Side-chain swaps in a minibinder against 2-amino-4-hydroxy-6-hydroxymethyldihydropteridine diphosphokinase

The target is 2-amino-4-hydroxy-6-hydroxymethyldihydropteridine diphosphokinase from Idiomarina.

Target sequence: MAQVFLGIGSNTDREKHIRAGLEAIAKSFDWRQRSRIFRSESVGFSGSDFYNLVVEVETSRSVTEVLAECKRIEQQNGRVPESAKYSPRTLDIDVLLYDDVIRAQQPQLPRAEILENAFVLWPLAEIASGLLHPVLEVSYQQLWEQHQASNKQAPQRLKPIENTGWLEG

Starting binder sequence: MKIVIMGLVAIFSQYGLSKEEVKEAIKEVAKEVAKEIVKENDGKRKSRKVKIKINGETYVVQAAFKLVGDDLFVGAVAVRKESEESQ

All structures and binding effects described here are predicted by computation, and none is measured.

In the first round, Y15K, in the binder's first helix, is predicted to strengthen binding. Neither tyrosine nor lysine makes a lasting contact with the target, so any effect is probably indirect. Elsewhere, binder M6, V9 and A10 gain contacts with target Q108, L143 and Q146, respectively, while binder K19 loses its salt bridge to target E116. Y15K is carried forward in the running best.

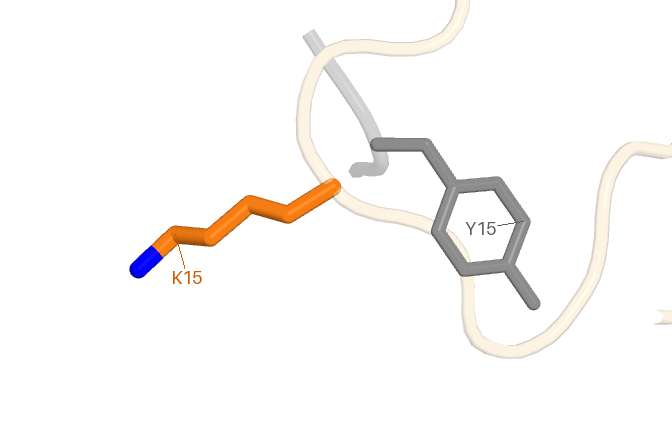
Y15K, with the old side chain in gray and the new one in orange; target residues, blue in these close-ups, are too distant to be drawn here. Here and below, any dashes link polar atoms that lie close in one sampled model; some don't hold up in repeat predictions, and the text doesn't count them.

Predicted affinity following F12M and G75N turns out much lower. Binder F12, in the first helix, rests against target A149 and S150, and methionine keeps neither contact. On the binder's fourth strand, G75 only grazes target V135 and L136, whereas asparagine presses against L136. Losing an aromatic contact and placing an amide beside a leucine could both be costly, but this round cannot separate them. Both swaps are dropped.

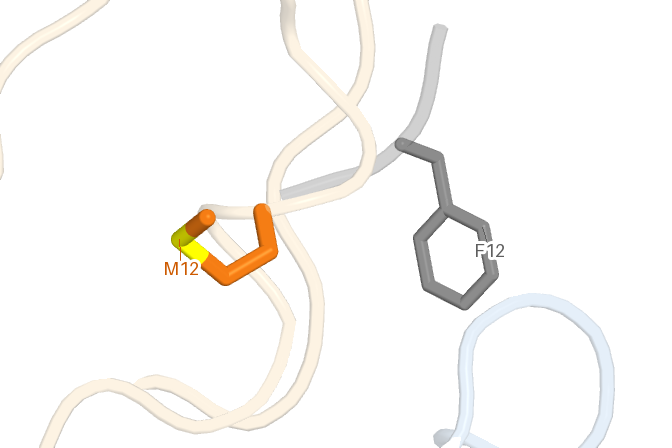
F12M, with the old binder laid onto the new pose and no target residue near enough to be drawn.

Under A64W, on the binder's third strand, the modelled affinity moves sharply downward. Both alanine and tryptophan lie against target L136, so the large ring finds no new partner. Meanwhile, binder V9, A10 and F12 lose their contacts with target L143, Q146 and A149. The added bulk may keep the binder from seating fully, and alanine stays.

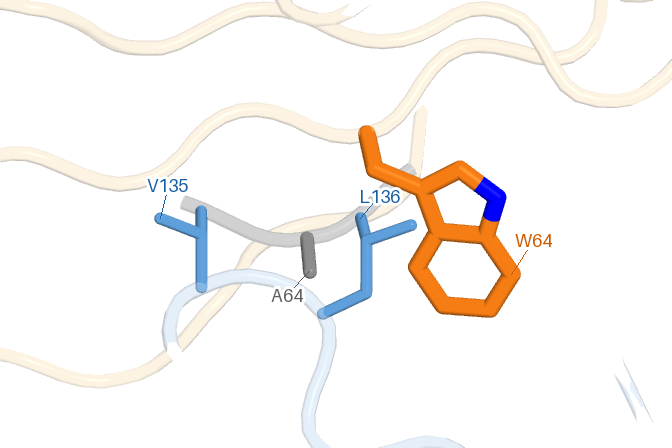
A64W beside target V135 and L136.

Binding is next examined for the V77N variant, and the prediction is a large loss relative to the running best. Valine, on the binder's fourth strand, sits against target L136, while asparagine only brushes L136 and V138. A polar amide is probably a poor cover for these hydrophobic side chains. Binder A10 and F12 also lose contacts with the target helix, and the swap is discarded.

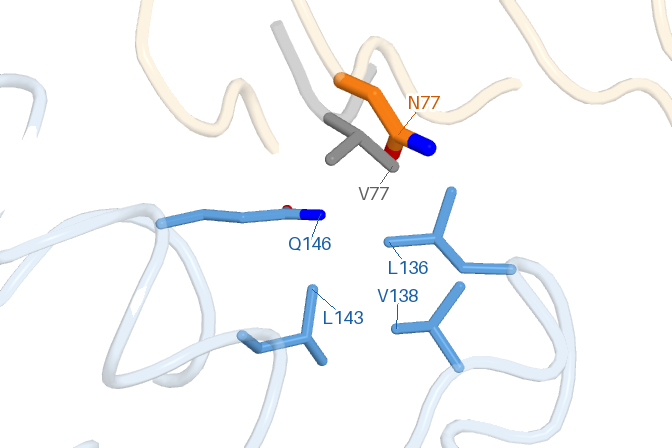
V77N with target L136, V138, L143 and Q146.

In our computational screen, K19I is predicted to leave binding about unchanged. The lysine, in the binder's second helix, donates a hydrogen bond to the backbone of target E116. Isoleucine cannot do so and has no stable partner, which suggests that this bond contributes little. The running best keeps its lysine.

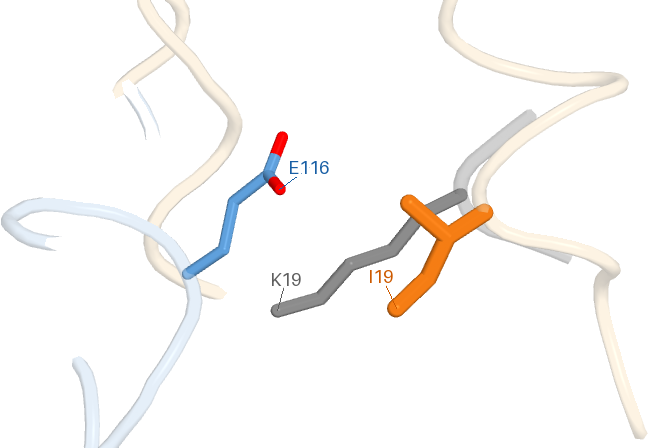
K19I near target E116.

Computed affinity following M6Y turns out far lower. Methionine, on the binder's first strand, lies against target Q108, P110 and V135. Tyrosine hydrogen-bonds to the backbone of target L109 and touches P110 and A112, but gives up Q108 and V135. Binder V9, A10 and F12 also lose contacts with target H147, Q146 and A149. In this sequence, the rigid ring seems to be accommodated at the expense of the neighboring helix, and the swap is not kept.

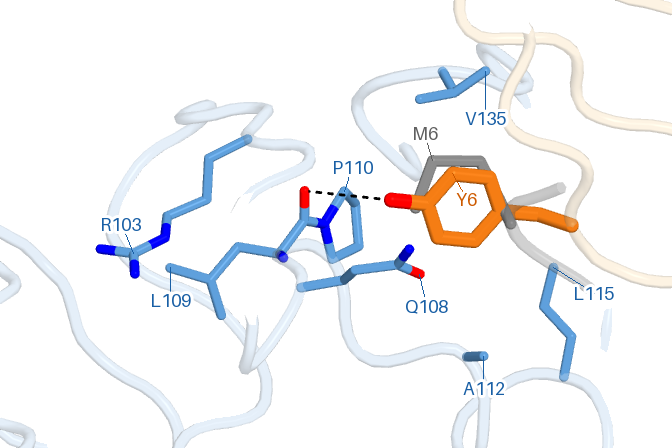
M6Y among target R103, Q108, L109, P110, A112, L115 and V135.

Under G75H, the predicted affinity of the binder falls steeply. Histidine reaches target L115 and L136 from a position where glycine hardly meets the target. At the same time, binder M6 leaves target Q108 and P110 for L136, and binder V9 loses target L115. Taken with the variant carrying G75N, this suggests little room for a sizable polar side chain here. Glycine is retained.

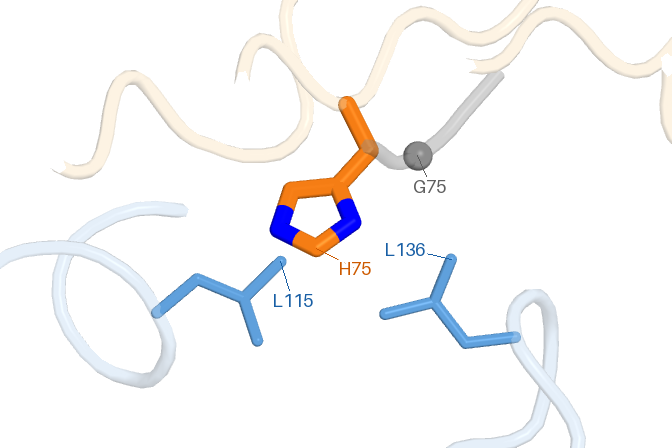
G75H next to target L115 and L136.

For the variant carrying V9I and I11V, both in the binder's first helix, the computed result is a large loss relative to the running best. I9 touches the same target residues as valine, L115, L143 and H147, but the backbone hydrogen bond to H147 disappears. Binder I11 only skims target S150, and valine has no persistent contact. These conservative swaps may alter how the helix sits, since binder A10 and F12 lose contacts too. Neither can be blamed alone, and neither is kept.

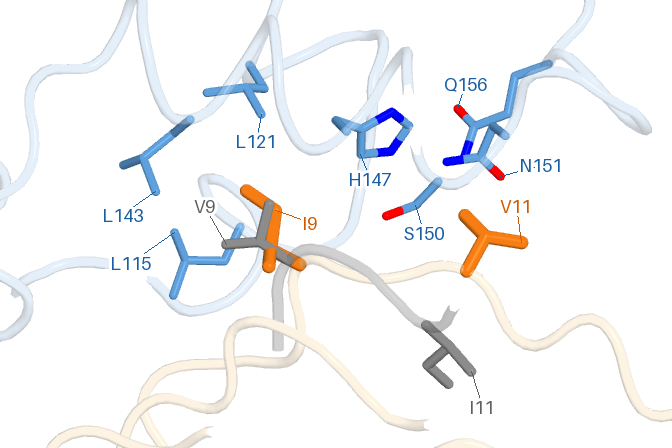
V9I and I11V with target L115, L121, L143, H147, S150, N151 and Q156.

In the next round, M6Y together with G7I is predicted to strengthen binding. Where methionine touched target Q108, P110 and V135, tyrosine now hydrogen-bonds to the backbones of L109 and P110 and nestles among P110, A112, L115, H133 and V135. This site suits both its ring and its hydroxyl group. Binder L8 gains target L115 and Q146, while binder V9 gives up L115, L143 and H147.

This variant differs from the M6Y variant only by G7I, so the isoleucine is what makes the tyrosine favorable in the model. Yet I7, like the glycine, makes only glancing contact with target L115 and E116. A β-branched residue may restrain the end of the binder's first strand in a shape that seats the ring better. G7I is not tested without tyrosine, and the pair joins Y15K in the running best.

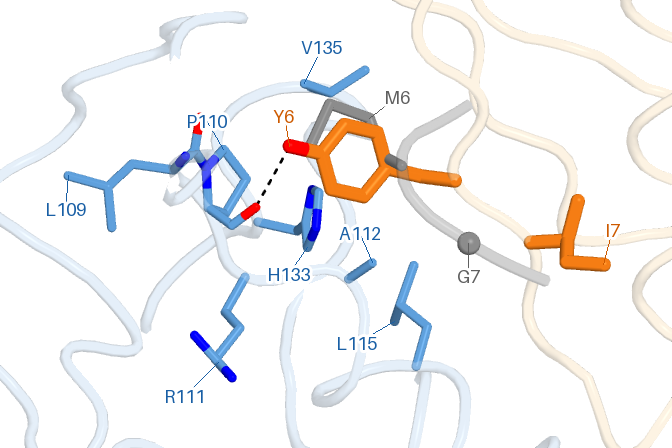
M6Y and G7I with target L109, P110, R111, A112, L115, H133 and V135.

Predicted affinity following L8F and V77L turns out essentially unchanged. In the loop after the binder's first strand, phenylalanine keeps leucine's contacts with target L115 and Q146 and adds L143 and H147. Binder L77 still covers target L136 but lacks the backbone hydrogen bond that V77 makes to Q146, and binder K23 loses its salt bridge to target E116. The gains and losses may cancel, and the running best stands.

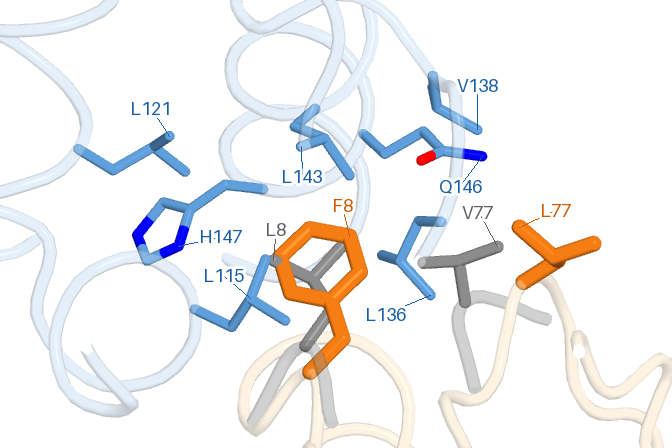
L8F and V77L with target L115, L121, L136, V138, L143, Q146 and H147.

Under Y6L and K66E, the computed affinity drops heavily. The model cannot place this binder reliably, so its new contacts are unknown. Leucine lacks the ring and hydroxyl that Y6 presents to the target. K66, on the binder's third strand, touches target I102, hydrogen-bonds to the backbone of P134 and forms a salt bridge with E137, which a glutamate would be expected to repel. Either swap could be responsible, and both are set aside.

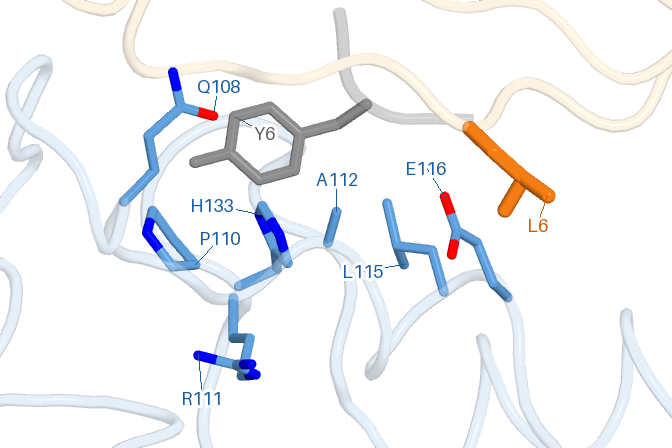
Y6L with target Q108, P110, R111, A112, L115, E116 and H133.

When binding is modelled for the V4L and R45P variant, the result is a large loss relative to the running best. V4, on the binder's first strand, touches target A104, and leucine does not hold that contact. In a binder loop, proline stays against target E137 but cannot replace the hydrogen bond from R45 to the backbone of L136. The binder shifts, and its Y6 loses the bonds to target L109 and P110. The share of each swap is unresolved, and neither is adopted.

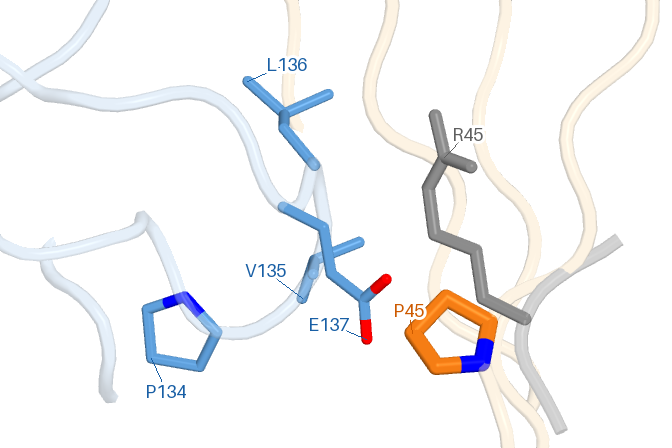
R45P beside target P134, V135, L136 and E137.

In our screen, L8E with K23S is predicted to weaken binding greatly. Glutamate abandons leucine's contacts with target L115 and Q146 and touches A112 instead, plausibly because a charge is unwelcome against L115. Serine, in the binder's second helix, cannot form the salt bridge that K23 makes with target E116. Binder K2 and V4 also lose target A104. The two effects cannot be separated, and the running best is unchanged.

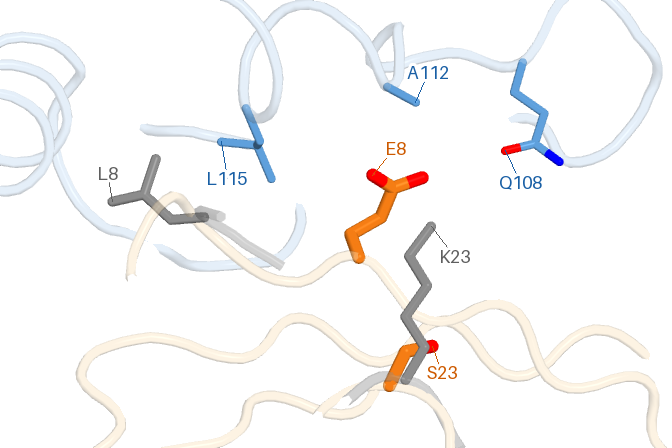
L8E and K23S with target Q108, A112 and L115, the old binder laid onto the new pose.

Modelled affinity following L8M turns out much lower. Although also hydrophobic, methionine leaves target L115 and Q146 for A112, H133 and V135, which the binder's Y6 had been touching. The pose changes, and Y6 loses its hydrogen bond to target L109. Position 8 appears to compete for the tyrosine's site, and leucine is retained.

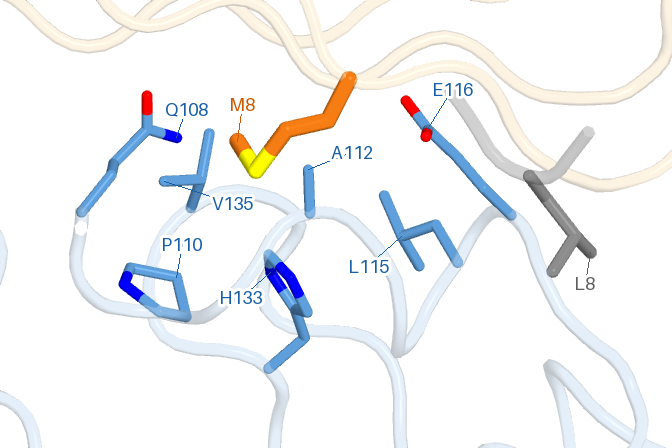
L8M with target Q108, P110, A112, L115, E116, H133 and V135, the old binder laid onto the new pose.

Under L8F alone, the predicted affinity moves far downward. Phenylalanine keeps target L115 but trades Q146 for P110, A112 and V135, again entering the site of the binder's Y6. The binder repositions, and Y6 loses its bond to target L109. With V77L present, the same ring reached L143 and H147 without a predicted penalty, so its effect appears to depend on binder position 77. The swap is not kept.

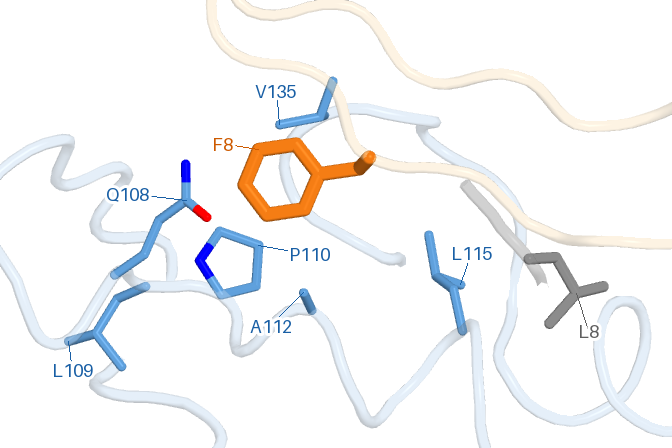
L8F with target Q108, L109, P110, A112, L115 and V135, the old binder laid onto the new pose.

The best design overall carries Y15K, M6Y and G7I. It is predicted to bind far better than the starting binder, and its interface is modelled with confidence.

Final binder sequence: MKIVIYILVAIFSQKGLSKEEVKEAIKEVAKEVAKEIVKENDGKRKSRKVKIKINGETYVVQAAFKLVGDDLFVGAVAVRKESEESQ

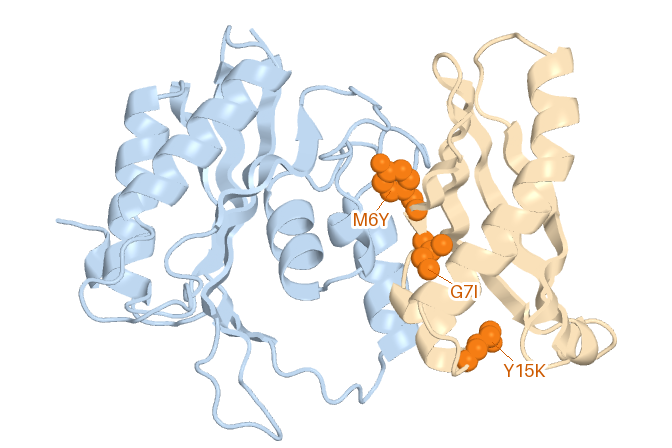
The whole final complex, with the target in pale blue, the binder in pale orange and the side chains that differ from the start as orange spheres.

Against this target, the predictions favor a tyrosine at binder position 6, provided that isoleucine accompanies it at position 7. The tyrosine fills the site lined by target P110, A112, L115, H133 and V135 and bonds to the backbones of L109 and P110. Leucine at binder position 8 covers target L115 and Q146 without intruding on that site. Around target L136, the predictions favor small residues at binder positions 64 and 75 and a hydrophobic one at 77. Lysine is preferred to tyrosine at position 15, for reasons the contacts leave unclear.

The best model also places binder V4 against target A104 and binder F73 across target I102, R103, A104 and V135. Basic side chains meet the target's acidic ones, K66 and R45 at E137 and K19 and K23 at E116, although K19 appears dispensable and the others are changed only in paired swaps. The predictions argue against adding bulky or polar groups around target L136, against reversing the charge that faces E137, and against any swap that displaces the binder's tyrosine from its site.